The binder covered a mixed surface on a bacterial Imm33-like domain-containing protein: strands bearing aromatic and aliphatic side chains, a short helix, and loops rich in acidic residues.

Target sequence: MRSSKEVCLKFDVTPYPIDGGEKLGIAIETIGKLPINGMRLEPENGTCGWFIWCGEEFSEDDDFFKPLHVNHIGNYLPEIEPYLSLPPGFRFLIAGEYEDVWHDPELGSM

Starting antibody Fv: VH: QVQLVQSGAEMKKPGASVKVSCKASGYTFIFYSMHWVRQAPGQGLEWMGWIRFLFGRTNYAQKFQDWVTMTRDTSINTAYMELRLRSDDTAVYYCARNSILSPYYENFDWGQGTLVTVSS VL: DIQMTQSPSFLSASVGDRVTITCRASQGIREWLAWYQQKPGKAPKLLIYAADKLRRGVPSRFGGSGSGTEFTLTISSLQPEDFATYYCQQTQVFPWTFGPGTKVEIK

Co-folded model of the target and the binder:
Amino acid sequence: MRSSKEVCLKFDVTPYPIDGGEKLGIAIETIGKLPINGMRLEPENGTCGWFIWCGEEFSEDDDFFKPLHVNHIGNYLPEIEPYLSLPPGFRFLIAGEYEDVWHDPELGSM
Amino acid sequence: QVQLVQSGAEMKKPGASVKVSCKASGYTFIFYSMHWVRQAPGQGLEWMGWIRFLFGRTNYAQKFQDWVTMTRDTSINTAYMELRLRSDDTAVYYCARNSILSPYYENFDWGQGTLVTVSS
Amino acid sequence: DIQMTQSPSFLSASVGDRVTITCRASQGIREWLAWYQQKPGKAPKLLIYAADKLRRGVPSRFGGSGSGTEFTLTISSLQPEDFATYYCQQTQVFPWTFGPGTKVEIK
Repeated sequence: MRSSKEVCLKFDVTPYPIDGGEKLGIAIETIGKLPINGMRLEPENGTCGWFIWCGEEFSEDDDFFKPLHVNHIGNYLPEIEPYLSLPPGFRFLIAGEYEDVWHDPELGSM
Repeated sequence: QVQLVQSGAEMKKPGASVKVSCKASGYTFIFYSMHWVRQAPGQGLEWMGWIRFLFGRTNYAQKFQDWVTMTRDTSINTAYMELRLRSDDTAVYYCARNSILSPYYENFDWGQGTLVTVSS
Repeated sequence: DIQMTQSPSFLSASVGDRVTITCRASQGIREWLAWYQQKPGKAPKLLIYAADKLRRGVPSRFGGSGSGTEFTLTISSLQPEDFATYYCQQTQVFPWTFGPGTKVEIK
């Protein structure tokens, strides 16, 4: 599994580290579907800013995302750990060897 | 499909303010941004800024930074754009919603527009 | 800010014609370009996102291409309902900017 430094180097960004005590949002009921989606907003209210869901569809229900401490992500989706140092404003899509990482200005500044 | 319904047309004088509302259909959803775009009569489209419903963060185009205030009320799924008007602000003002869970901007939906006429 | 230009500004065409509209950005925007159709008195309607991806429900006669600074919208066989103004929009950086529009009219 690649390191977060390797991912940030590949995409030419300065790492924005996560704190294991911070929380992210994860759509737990979607785990097992592909692709794995991540987006990072500015950290607020004890969150690292990450929101994670799986599959090609999402729900507009207000409980779609569940809070999860970052240090527990390895129990749910270890595949995303290398991407979690991407800075606010970044997205990723991954599925096996497929990978797409980009800056989305709607999510935040670089 | 989300439907966006905007408040009705307004006639104002320079120096007054206008507050345009934009209500999204369906249940409350906070993972979207509401953009505001205006179009002067016979002219093209001009992006003014956006508000993200989650936490209420805003980003204004520099041209509007001192003139516009964007707010939202998550309980009624409604965004507001308030603009302090100058004589050249006559335009149709559109709201446009993007779910930030849509990674390629593929689900942008637009309100019907609100004509704001500024006359002395 | 990124300036967007379109050519032609105005185009007269017949039903069944192939129509091509070009959009240029003042600096590289990769694939972050959208195409909109607007009819008089109506809101813009998204046709193409990410330069070449057709929005769900948009007829397959619409197509987009390009990357970087030059982009093209093509209508392969113009229909009566396609007479409208078409705008490109860059979504690479704020402020988002639109092209000045291309009006397509019946010949």

Residues are numbered sequentially along each chain; antibody residues carry VH or VL, and all others belong to the target. Structures and binding effects alike were predicted, not measured, and may be mistaken. Each variant was compared with its parent, the best design up to that point.

## Variant 1: VH Pro103Glu

VH Pro103, in CDR-H3, rested against Arg91 and Trp102. Glutamate here was expected to reduce affinity greatly, and the change was dropped. The variant could not be placed reliably on the target. Losing proline's nonpolar ring and its restraint on the loop may have outweighed any attraction to Arg91.

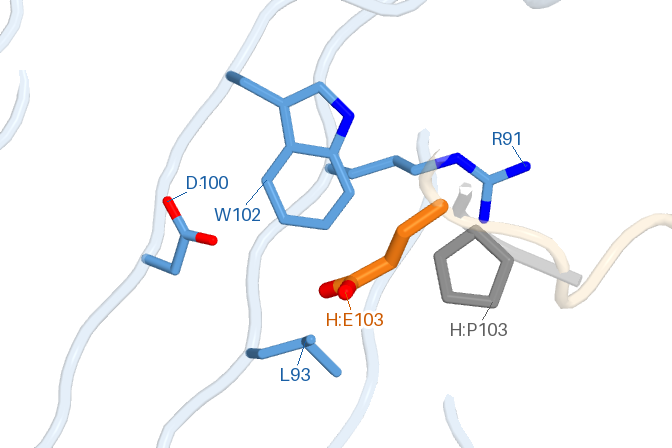
VH Pro103Glu is overlaid on the parent's pose near Arg91, Leu93, Asp100 and Trp102, with the old side chain gray, the new one orange and target residues blue. Only one of the repeated predictions is pictured each time, with dashes for its possible hydrogen bonds; the discussion ignores those that don't recur across predictions.

## Variant 2: VL Trp96Glu

VL Trp96, in CDR-L3, only grazed Pro105. The glutamate variant was expected to be a weaker binder and was set aside. VL Glu96 packed against Pro105 but brought a negative charge close to Glu106, while VH Ser33 and VH Ile100 lost their packing on that residue. Charge repulsion was the likely cause.

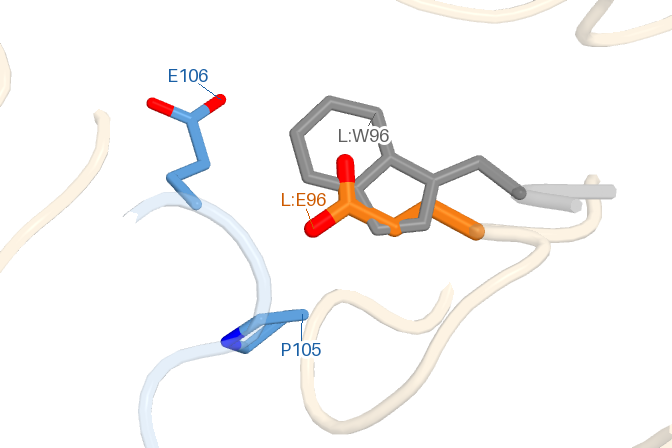
VL Trp96Glu is shown with Pro105 and Glu106.

## Variant 3: VH Phe31Asn

VH Phe31, in CDR-H1, lay on Met39, Phe51 and Phe65. With asparagine, a much weaker binder was expected, so phenylalanine stayed. No dependable pose emerged. A small polar amide was probably a poor cover for this hydrophobic patch.

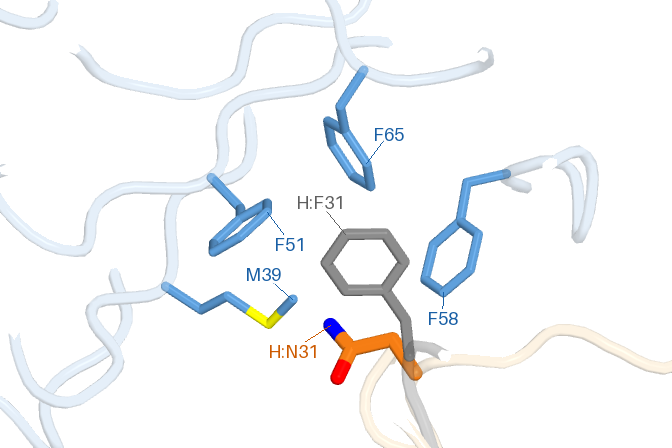
VH Phe31Asn is shown with Met39, Phe51, Phe58 and Phe65.

## Variant 4: VL Trp32Phe

VL Trp32, in CDR-L1, packed against the target's Trp102. Phenylalanine was expected to enhance affinity, and this variant became the parent. The new ring kept the same partner. A smaller aromatic may have fitted more comfortably, though the contacts alone did not explain the gain.

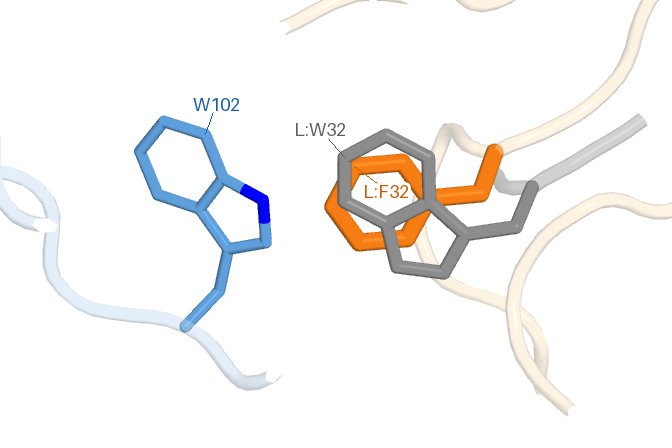
VL Trp32Phe is shown beside Trp102.

## Variant 5: VL Thr91Tyr

VL Thr91, in CDR-L3, brushed Pro105. Tyrosine was expected to reduce affinity sharply and was not kept. It made no lasting target contact, and although a few contacts appeared elsewhere, VH Tyr105 lost its hydrogen bond to Asp104 and its packing on Glu106. The bulky ring may have displaced the neighbouring CDR-H3.

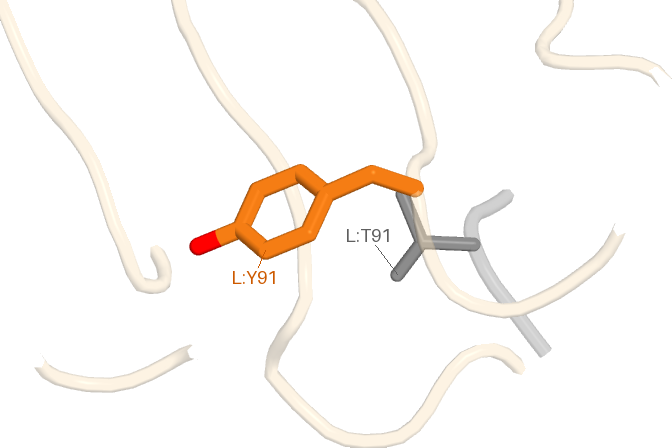
VL Thr91Tyr is shown with no target residue near enough to draw.

## Variant 6: VL Phe32Leu

The recently introduced VL Phe32 sat against Trp102. Replacing it with leucine was expected to give a far weaker binder, and the parent stood. Leucine failed to hold that contact. Since both tryptophan and phenylalanine had held it, a flat aromatic face seemed to matter more than hydrophobicity alone.

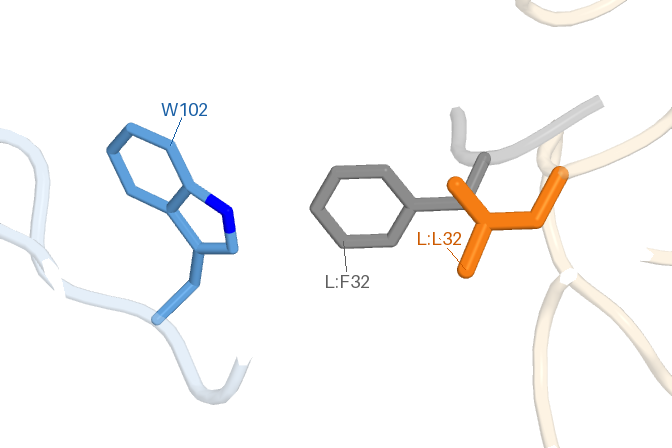
VL Phe32Leu is shown beside Trp102.

## Variant 7: VL Arg30Asn

VL Arg30, in CDR-L1, formed a salt bridge with Asp100. A large reduction in affinity was expected with asparagine, so arginine remained. The modelled complex was too uncertain to interpret, but a short, neutral side chain presumably could not replace arginine's reach and charge.

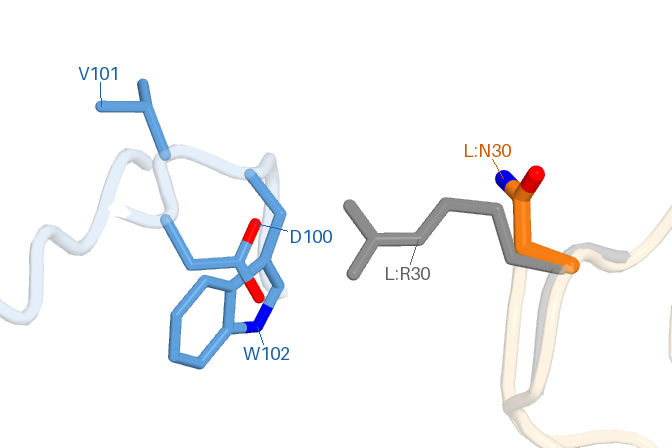
VL Arg30Asn is overlaid on the parent's pose near Asp100, Val101 and Trp102.

## Variant 8: VH Ile100Phe

VH Ile100, in CDR-H3, touched Met39, Leu41, Glu106 and Leu107, and its backbone hydrogen-bonded to Arg91. The phenylalanine variant was expected to be a weaker binder and went no further. All those contacts survived, but VH Tyr104 came away from Trp102, while VH Asn98 and VH Ser102 gained packing on Glu106 and Phe58, respectively. The larger ring may have shifted the loop into a poorer fit.

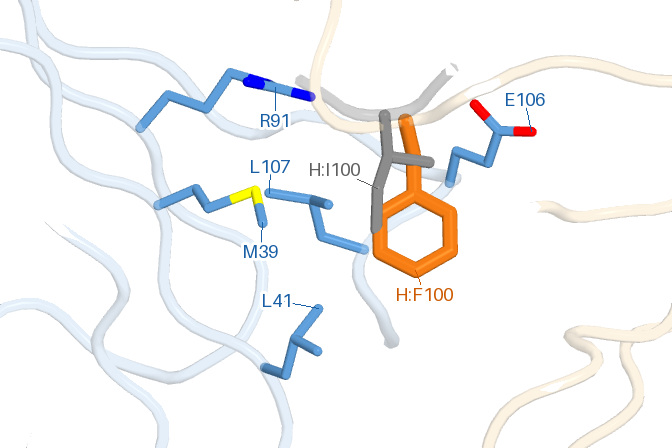
VH Ile100Phe is shown with Met39, Leu41, Arg91, Glu106 and Leu107.

## Variant 9: VH Phe29Asn/VL Trp96Tyr

VH Phe29, in CDR-H1, leaned on Glu60, and VL Trp96 made glancing contact with Pro105 and Glu106. Together the changes were expected to enhance affinity, and both passed into the new parent.

VH Asn29 still packed on Glu60 and added a backbone-to-backbone hydrogen bond with it, while VL Tyr96 settled against Pro105. Glu60 also exchanged a hydrogen bond from VH Tyr32 for a salt bridge with VH Arg97. VH Phe55 gained contact with Glu42, and VH Arg57 lost its bridge to Glu44. A polar residue plausibly suited the acidic loop, and tyrosine could meet Pro105 without bringing a negative charge, but neither change was tested alone.

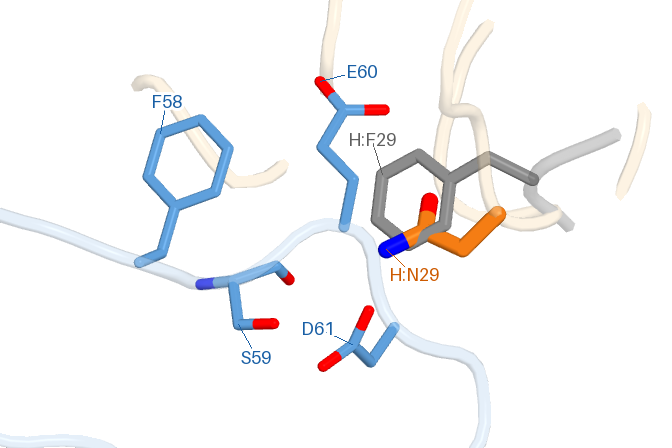
VH Phe29Asn is shown with Phe58, Ser59, Glu60 and Asp61.

## Variant 10: VH Tyr104Trp

VH Tyr104, in CDR-H3, contacted Leu93 and Trp102. Tryptophan was expected to leave affinity about the same, and tyrosine was retained. The larger ring packed only on Leu93, so its extra surface may have merely offset the loss of Trp102.

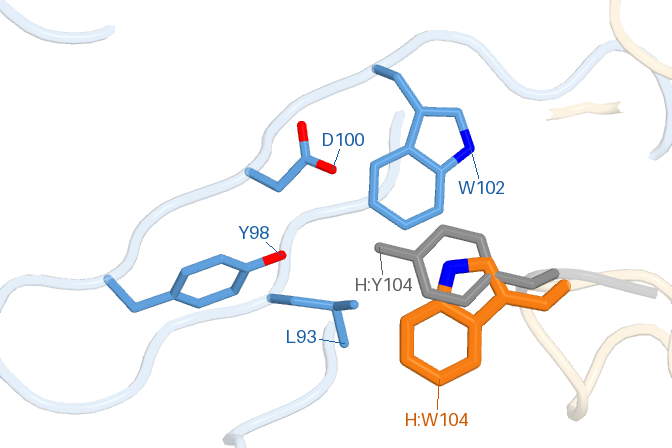
VH Tyr104Trp is shown with Leu93, Tyr98, Asp100 and Trp102.

## Variant 11: VH Trp50Ala

VH Trp50, in CDR-H2, both packed on Glu106 and hydrogen-bonded to it. The alanine variant was expected to be a comparable binder and did not replace the parent. Alanine made no persistent target contact. Glu106 had other partners, including VH Ser33 and VH His35, which perhaps made the tryptophan dispensable.

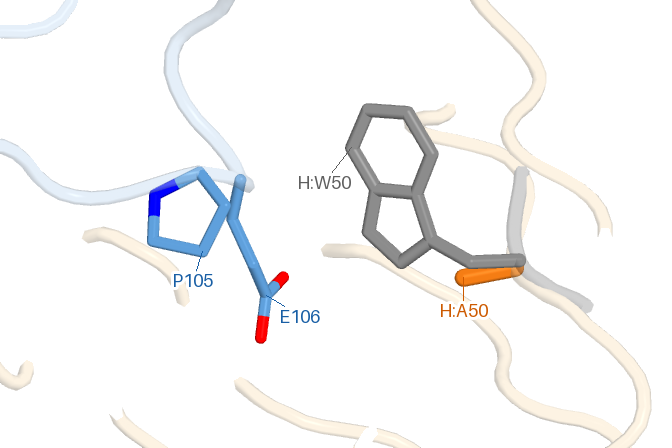
VH Trp50Ala is shown with Pro105 and Glu106.

## Variant 12: VH Arg97Leu

VH Arg97, in CDR-H3, paired with Glu60 through a salt bridge. Little difference in affinity was expected with leucine, and the parent was unchanged. The bridge vanished with nothing in its place, suggesting that it had contributed little, perhaps because water competed for both charges.

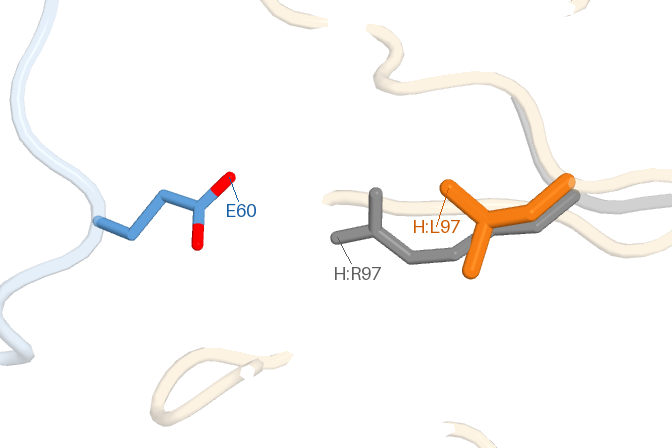
VH Arg97Leu is shown with Glu60.

## Variant 13: VH Asn98Arg

VH Asn98, in CDR-H3, hydrogen-bonded to Glu106. Arginine was expected to make a stronger binder, and the variant took over as parent. VH Arg98 packed on Glu106 and formed salt bridges with both it and Asp104. VH Tyr105 switched its hydrogen bond from Asp104 to Glu106, VH Arg52 gained Leu41, and VH Pro103 lost Arg91. Pairing with two carboxylates probably outweighed repulsion from the nearby Arg91.

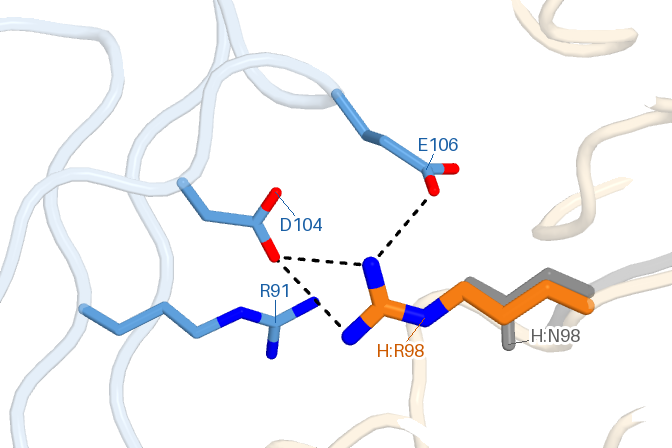
VH Asn98Arg is shown with Arg91, Asp104 and Glu106.

## Variant 14: VH Ser102Gly

VH Ser102, in CDR-H3, skimmed Phe58 and Arg91. Affinity was expected to be essentially unchanged with glycine, and serine stayed. Glycine made the same faint contacts, so the hydroxyl had apparently added little.

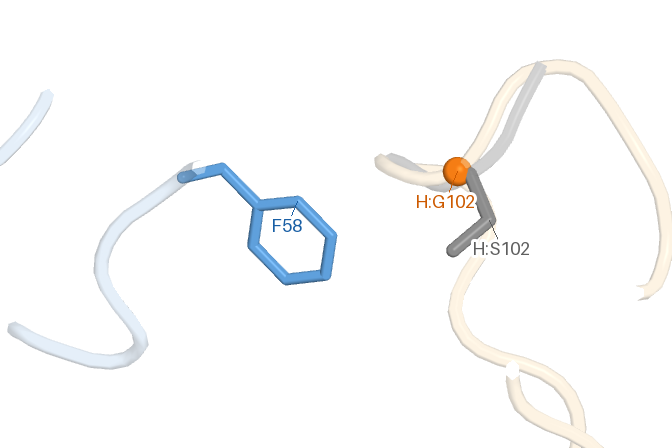
VH Ser102Gly is shown near Phe58.

## Variant 15: VH Phe55Pro

VH Phe55, in CDR-H2, lay across Glu42 and Glu44. The proline variant was expected to be about as strong a binder and was not adopted. Proline just reached Glu42, and VH Arg52 lost its packing on Leu41. An aromatic ring on two charged side chains had probably offered little to lose.

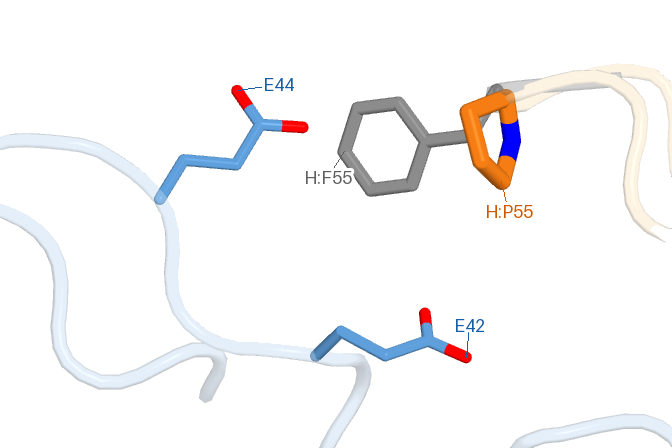
VH Phe55Pro is shown with Glu42 and Glu44.

## The final design

Variant 13 was the best overall, carrying VH Phe29Asn/Asn98Arg and VL Trp32Phe/Trp96Tyr. It was expected to be a much stronger binder than the starting Fv, and its interface was modelled with confidence.

Final sequence: VH: QVQLVQSGAEMKKPGASVKVSCKASGYTNIFYSMHWVRQAPGQGLEWMGWIRFLFGRTNYAQKFQDWVTMTRDTSINTAYMELRLRSDDTAVYYCARRSILSPYYENFDWGQGTLVTVSS VL: DIQMTQSPSFLSASVGDRVTITCRASQGIREFLAWYQQKPGKAPKLLIYAADKLRRGVPSRFGGSGSGTEFTLTISSLQPEDFATYYCQQTQVFPYTFGPGTKVEIK

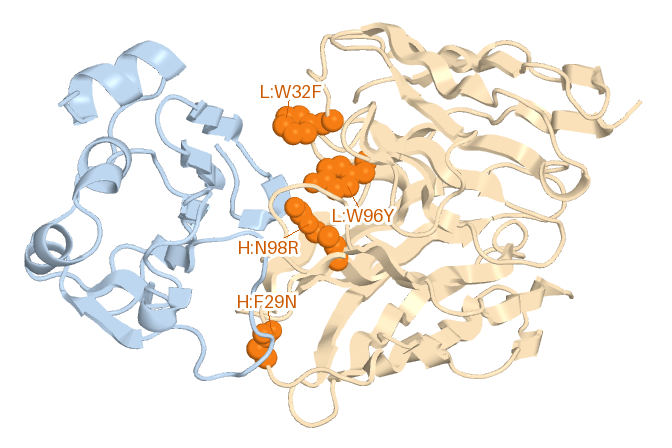
The whole final complex is shown with the target pale blue, the binder pale orange and side chains that differ from the start as orange spheres.

## What the target wanted

The predictions favored hydrophobic cover for the patch around Met39: an aromatic at VH 31 on Phe51 and Phe65, and isoleucine over phenylalanine at VH 100 beside Leu41 and Leu107. VH Leu101, never varied, extended that cover to Trp53 and Phe58. At Trp102, they favored proline at VH 103 and an aromatic at VL 32, with phenylalanine the best tried.

The acidic residues were best met by arginine at VL 30 for Asp100 and at VH 98 for Asp104 and Glu106, the latter also surrounded by hydrogen-bond donors. VH Asn29 by Glu60 and VL Tyr96 by Pro105 were favored as a pair. Not every contact carried weight: VH 50, 55, 97, 102 and 104 each tolerated the one replacement tried.

The predictions argued against negative charge at VL 96 or VH 103, a small polar residue at VH 31, a bulky ring at VL 91, and giving up the charge at VL 30 or the aromatic ring at VL 32.